The nanobody covered a patch where a helix of the target ran out into a loop and then a strand, offering exposed backbone alongside several nonpolar side chains. The target was a 50S ribosomal protein L7Ae-like protein from Candidatus Cloacimonadota.

Target sequence: MDNEEKKSHIINLMQFARKAGKMVSGTDACLRDLRKNNLKLIIIAEDTSPKTVKRITDARNVLENFVPIIRWGTQKELSIALGLPVSGIFGIKDGQFAAKLLEYYSN

Starting nanobody: QVQLQESGGGLVQPGGSLRLSCAASGFTFSDTDMRWYRQAPGEEREFVAFINDDGSTTNYADSVKGRFTISRDNGKNTLYLQMNSLKPEDTAVYFCVAQLSDITLSWGQGTQVTVSS

This is the structural model for those sequences.
Amino acid sequence: MDNEEKKSHIINLMQFARKAGKMVSGTDACLRDLRKNNLKLIIIAEDTSPKTVKRITDARNVLENFVPIIRWGTQKELSIALGLPVSGIFGIKDGQFAAKLLEYYSN
Amino acid sequence: QVQLQESGGGLVQPGGSLRLSCAASGFTFSDTDMRWYRQAPGEEREFVAFINDDGSTTNYADSVKGRFTISRDNGKNTLYLQMNSLKPEDTAVYFCVAQLSDITLSWGQGTQVTVSS
């Protein structure tokens, strides 16, 4: 799979998750849902500040349930594709979407 | 290749103590956050404890808080779980778990702990 095919699959899955009501965006919203055990995957845009990344990873690391984190895309690219305000942090609330996103990210 | 070998399990009376060890190899242990999980027969795997790479941050499941202590010796590539005041409810297979990346956990084979009269 080439990089443009992979990008298209990841973006399409994120768009489907948003339309299905299975996505949250923004640092504070993702932290709230993470602490409530509502997230199955976190996507952090690669250009997200190190301080914001550390806030998310520190909160994830001390939780009972392991929530995977992938570093992918840019804030502008993802936010435009999703029709959302610019954000670097996106949470996926559904295990099937999360598993598919991880599959494409890893391959 | 990553290897996690648990030891120290066994049969113990209620109120007793055990110390579990996990010998780690095949990755940079001192850079790796570690966890203990357990699984009782017919149950899902359950979080027990977390320790970060330098040991400065720990966390515990409510059911074991105050009774169990996670620790690590980065010089010996070894993770520990001190289990005190053991109860029959603590009976389970205990797993050493390495957080190799933000998306990958590696699991040991487990060691049986049985708390019974």

Every structure was modelled, and every outcome came from comparing computed interfaces rather than from measurement. Each trial altered the best design so far, called the template. Numbering runs sequentially along each chain, not by an antibody scheme, and residues are the binder's unless marked as the target's.

The first trial swapped S to K at position 101 and D to V at position 102, in CDR3. S101 had grazed target F66, while D102 had formed a salt bridge with target R60 and backbone hydrogen bonds with target R60 and I69. The variant looked like a far worse binder in prediction. It had no reliable pose, leaving the cause open.

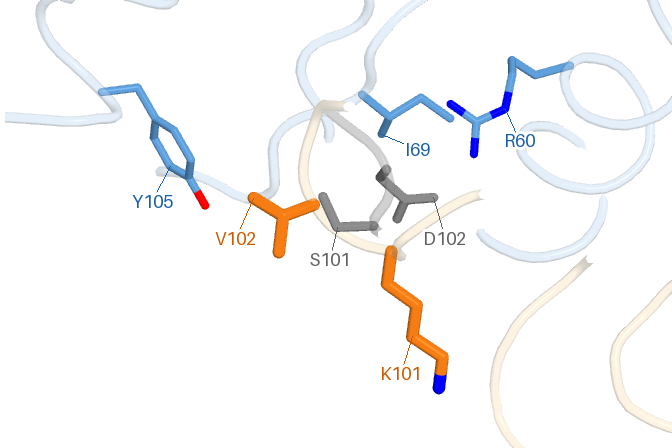
S to K at 101 and D to V at 102 near target R60, I69 and Y105, with old side chains gray, new ones orange and target residues blue. Throughout, dashed lines are the polar contacts of just the one model drawn; the description keeps to bonds found in a majority of the models.

Trial 2 swapped R to S at position 35 and D to G at position 102. R35, in CDR1, had hydrogen-bonded to the backbone of target N61 and L63, despite the like charge of target R60 nearby. The predicted interaction weakened greatly. No pose was dependable; serine was probably too short for those bonds, and glycine may have loosened CDR3.

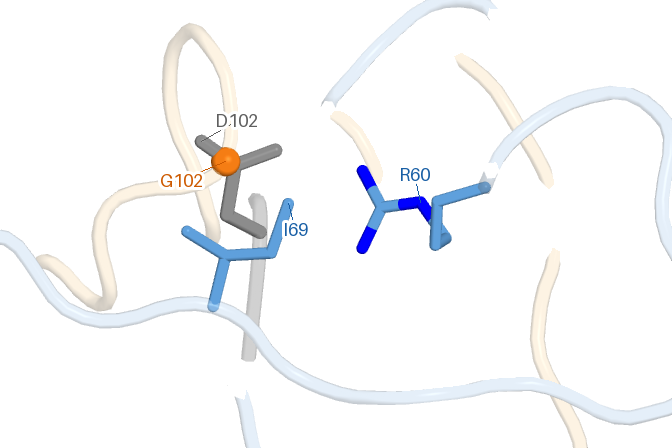
D to G at 102, with target R60 and I69.

Trial 3 swapped F to Q at position 50 and T to I at position 57, in CDR2. F50 had rested against target N61 and V62, and the threonine had brushed target V62. The resulting binder was predicted to grip more firmly, and became the template. Both new residues touched only lightly, but R35 gained a bond to the backbone of target E64 and no longer sat close to target R60. Removing the ring may have let the loop settle better.

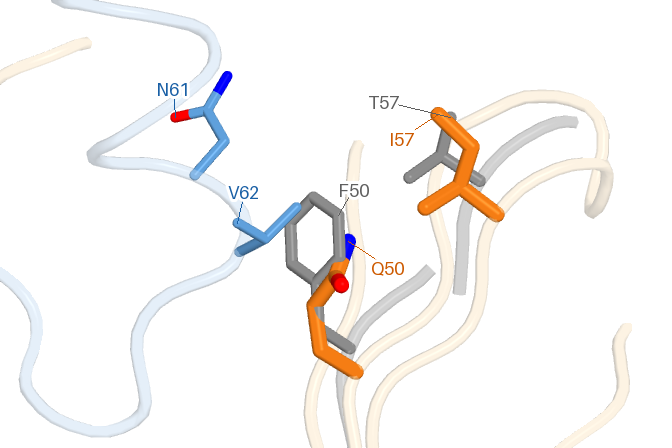
F to Q at 50 and T to I at 57, with target N61 and V62.

Trial 4 swapped Q to F at position 99 and I to P at position 103. Q99 had hydrogen-bonded to target N61 and leaned on target F66; I103 had lain against target P68. The modelled association deteriorated sharply. No trustworthy pose emerged, perhaps because the ring crowded the site or proline bent CDR3.

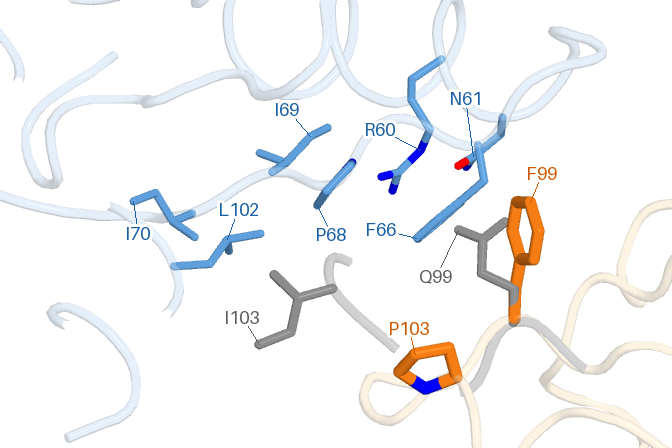
Q to F at 99 and I to P at 103, overlaid on the template's pose near target N61, F66 and P68.

Trial 5 swapped Q to V at position 99 and D to E at position 102, residues that had engaged target R60, N61, F66 and I69. Computationally, this looked like a much poorer binder. E102 kept all of aspartate's contacts and I103 gained some, while V99 touched target F66 but lost target N61. That loss may have mattered, though the contacts hardly explained so large a fall.

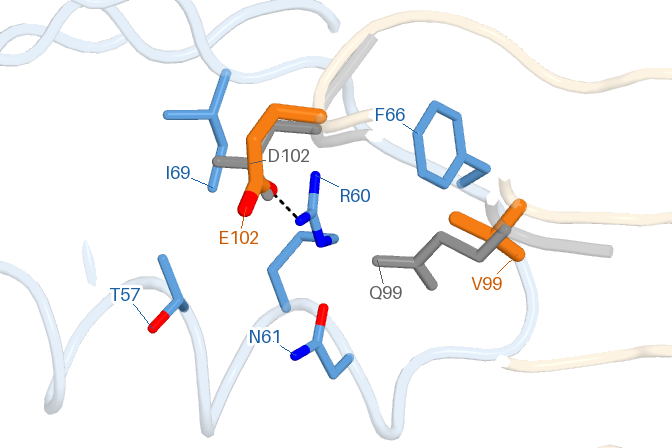
Q to V at 99 and D to E at 102, with target R60, N61, F66 and I69.

Trial 6 swapped S to M at position 101 and I to H at position 103, where the old residues had met target F66 and P68, respectively. The pair greatly weakened the predicted interaction. The pose was uncertain; a polar ring may have suited the nonpolar target P68 poorly.

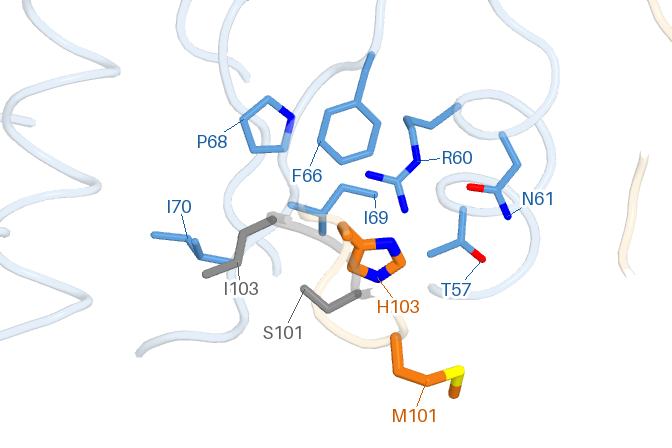
S to M at 101 and I to H at 103, overlaid on the template's pose near target F66, P68 and I70.

Trial 7 swapped Q to H at position 99 and L to F at position 105. Both old residues had pressed against target F66. The modelled grip was far less firm, with no settled pose. Two rings may have been too bulky around the target's own.

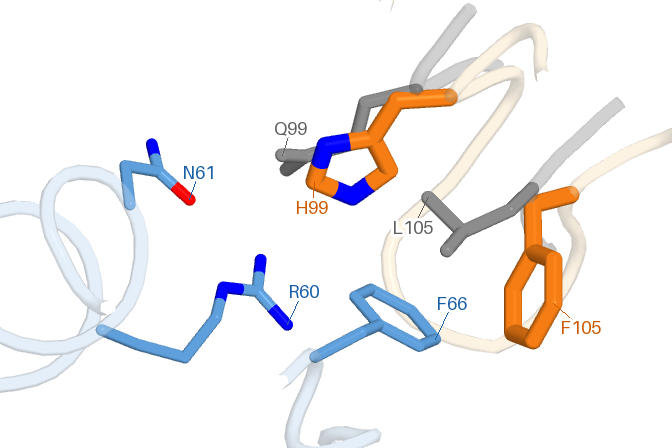
Q to H at 99 and L to F at 105, with target R60, N61 and F66.

Trial 8 swapped N to L at position 59 and I to Y at position 103. N59, in CDR2, had bonded to the backbone of target V62, and I103 had touched target P68. Predicted association fell steeply, and no convincing pose remained. Leucine could not supply that bond, and tyrosine may have been oversized.

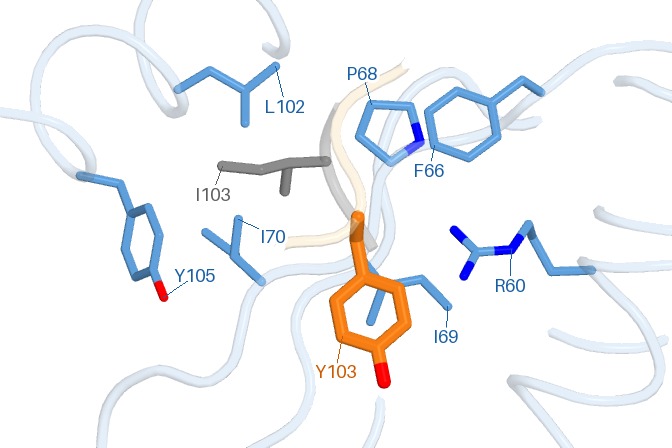
I to Y at 103, overlaid on the template's pose near target P68, L102 and Y105.

Trial 9 swapped Q to A at position 50 and S to D at position 101. Q50 had skimmed target N61 and V62, and S101 target F66. The variant looked far worse in the model. A50 and I57 nestled against target V62, but framework Y37 lost its backbone bond to target E64, and I103 left target P68. The binder may have shifted unfavorably.

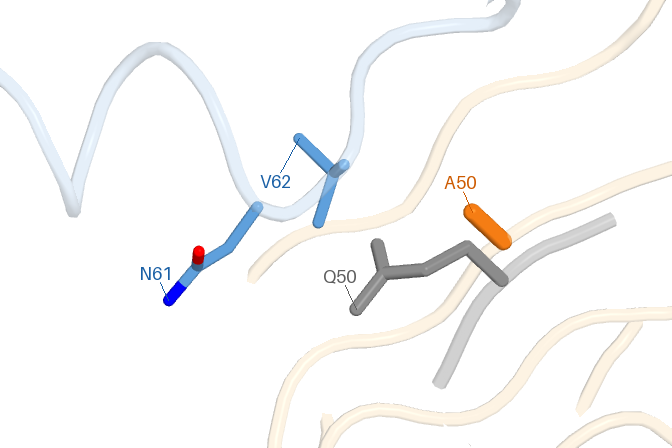
Q to A at 50, with target N61 and V62.

Trial 10 swapped I to V at position 57 and S to F at position 101, residues that had just reached target V62 and F66, respectively. The computed interaction became much weaker, without a reliable pose. Such slight contacts did not explain it, though phenylalanine may have disturbed CDR3.

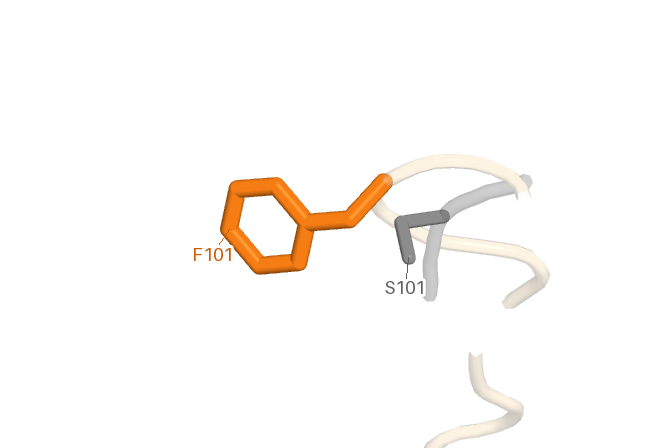
S to F at 101, with no target residue close enough to draw.

Trial 11 swapped I to D at position 57, beside target V62, and D to P at position 102, whose backbone had bonded to target R60 and I69. The predicted grip slackened greatly, and the pose was unresolved. Proline lacks a backbone NH, so it may have broken that pairing.

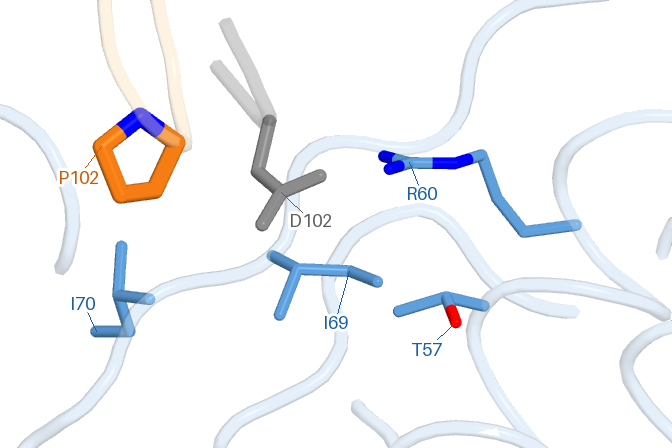
D to P at 102, with target R60, I69 and I70.

Trial 12 swapped R to S at position 35 and D to E at position 102. R35 had bonded to the backbone of target N61, L63 and E64, and D102 to target R60 and I69. Association seemed far poorer in prediction, with no dependable pose. Glutamate had retained a pose in trial 5, casting suspicion on the loss of arginine.

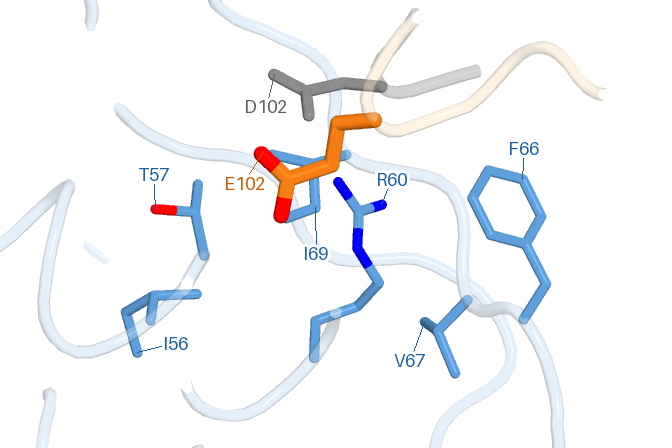
D to E at 102, overlaid on the template's pose near target R60 and I69.

Trial 13 swapped D to S at position 31, which had no steady contact, and Q to F at position 50, which had grazed target N61 and V62. This looked like a worse binder in the model. The restored ring lay against both, but R35 lost its bond to target E64. Mirroring trial 3, this suggested that phenylalanine hindered the arginine's fit.

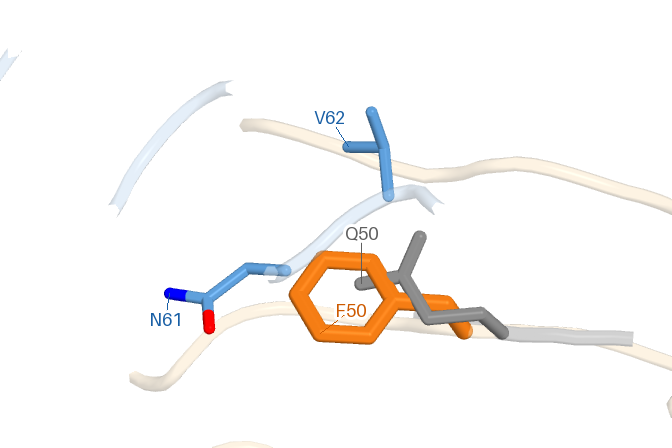
Q to F at 50, with target N61 and V62.

Trial 14 swapped R to I at position 35 and L to I at position 105, which had met the target's loop backbone and target F66, respectively. The predicted interaction weakened severely. No pose was convincing, plausibly because isoleucine's side chain could donate none of arginine's hydrogen bonds.

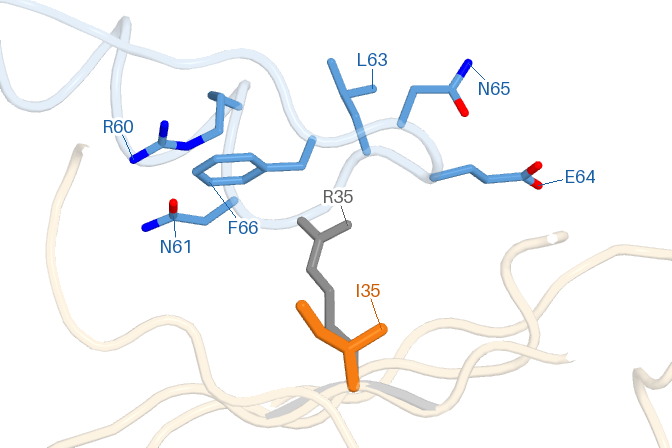
R to I at 35, overlaid on the template's pose near target N61, L63 and E64.

Trial 15 swapped R to P at position 35 and N to D at position 59. Both old residues had bonded to backbone between target N61 and E64. The computed grip was much looser, and the pose uncertain. Neither new side chain was a likely donor to backbone carbonyls.

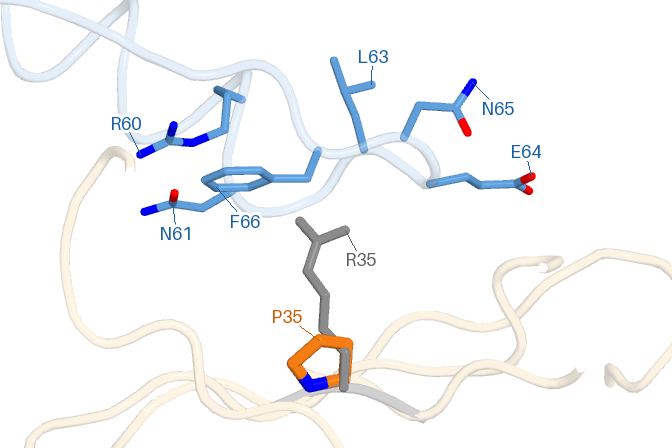
R to P at 35, overlaid on the template's pose near target N61, L63 and E64.

Trial 16 swapped N to S at position 52, which had no lasting contact, and Q to I at position 99, which had touched target N61 and F66. Predicted association improved, and this became the template. S52 stayed clear, I99 packed against both target residues, and D33 bonded to target N61. Isoleucine perhaps filled a space that valine could not. The gain came despite losing the D102 salt bridge and the Y37 bond.

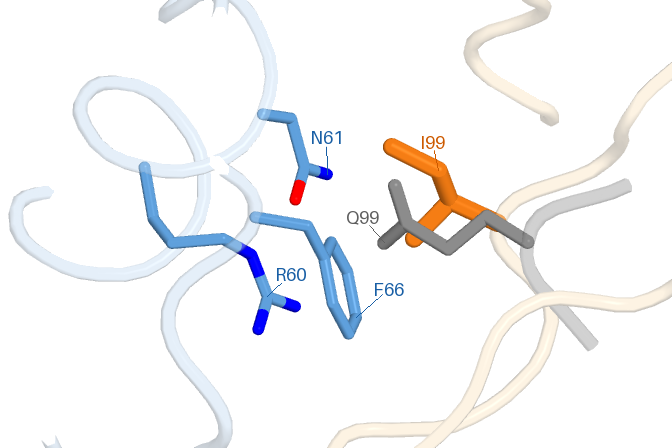
Q to I at 99, with target R60, N61 and F66.

Trial 17 swapped R to Y at position 35 and Q to S at position 50. R35 had held the target's loop backbone, and Q50 now rested on target V62. The variant looked like a far weaker binder in prediction and lacked a credible pose. Tyrosine probably could not reproduce arginine's fan of hydrogen bonds.

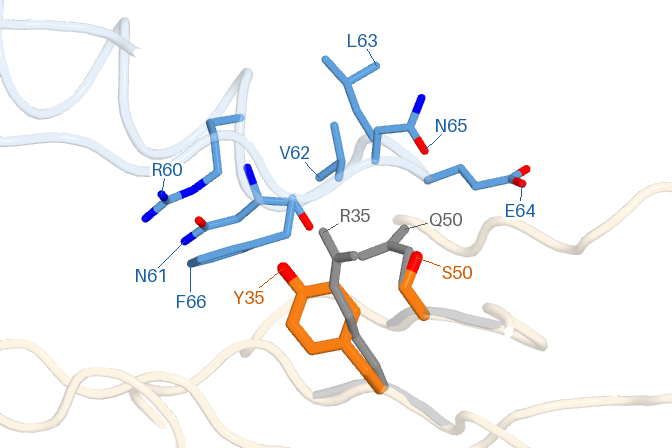
R to Y at 35 and Q to S at 50, overlaid on the template's pose near target N61 through E64.

Trial 18 swapped N to M at position 59, which had bonded to target V62, and I to H at position 99, which had touched target N61 and F66. The modelled interaction weakened greatly. M59 lay against target V62, H99 bonded to target R60, and the salt bridge returned, but both position 99 and D33 lost target N61. The new polar contacts apparently did not compensate.

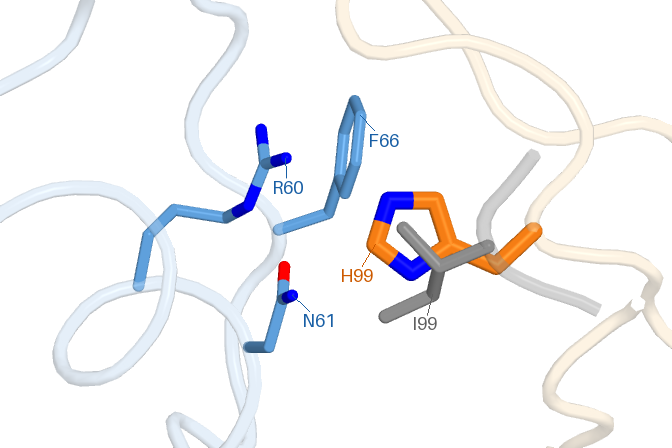
I to H at 99, with target R60, N61 and F66.

Trial 19 swapped D to N at position 33 and Q to L at position 50. D33 had bonded to and packed against target N61, while Q50 had touched target V62. The binder was predicted to grip more firmly, and both swaps were kept. N33 retained only the packing and N59 lost its backbone bond, but L50 reached target L63 as well as V62. Broader nonpolar contact without a ring may have outweighed those losses.

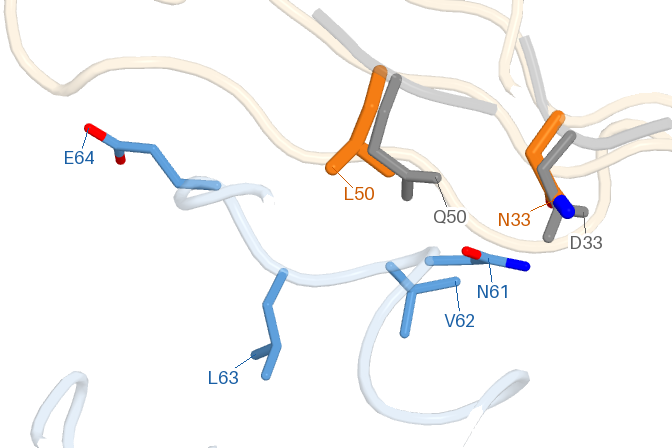
D to N at 33 and Q to L at 50, with target N61, V62 and L63.

That design was the best overall, with a confidently modelled interface and far better predicted binding than the start.

Final nanobody: QVQLQESGGGLVQPGGSLRLSCAASGFTFSDTNMRWYRQAPGEEREFVALISDDGSITNYADSVKGRFTISRDNGKNTLYLQMNSLKPEDTAVYFCVAILSDITLSWGQGTQVTVSS

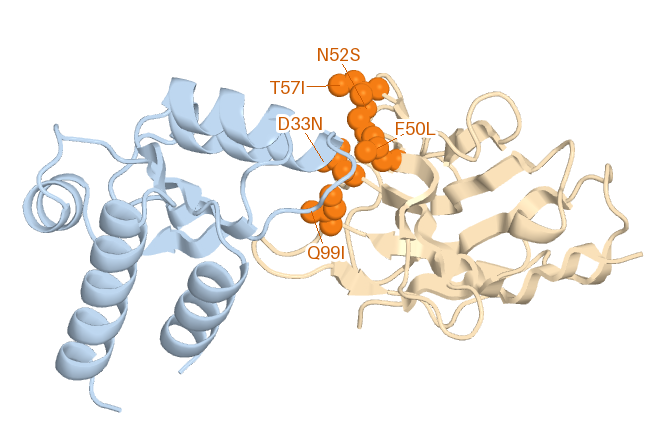
The final complex, target pale blue and binder pale orange, with side chains that differ from the start as orange spheres.

The predictions favored a binder that held the target's backbone and surrounded those bonds with aliphatic side chains. R35 bonded to the backbone of target N61, L63 and E64, and every variant replacing it lost a reliable pose. D102 paired through its backbone with target R60 and I69; its salt bridge appeared dispensable, yet no variant replacing it fared well. L50 and I57 covered target V62, I99 and L105 flanked target F66, and I103 met target I70 and Y105. N33 and I99 packed against target N61, and framework F47 against target E64.

The predictions disfavored rings at positions 50, 99, 103 and 105, prolines at the interface, larger residues in place of S101, and loss of packing on target N61. Because the swaps came in pairs, each single preference remained an inference.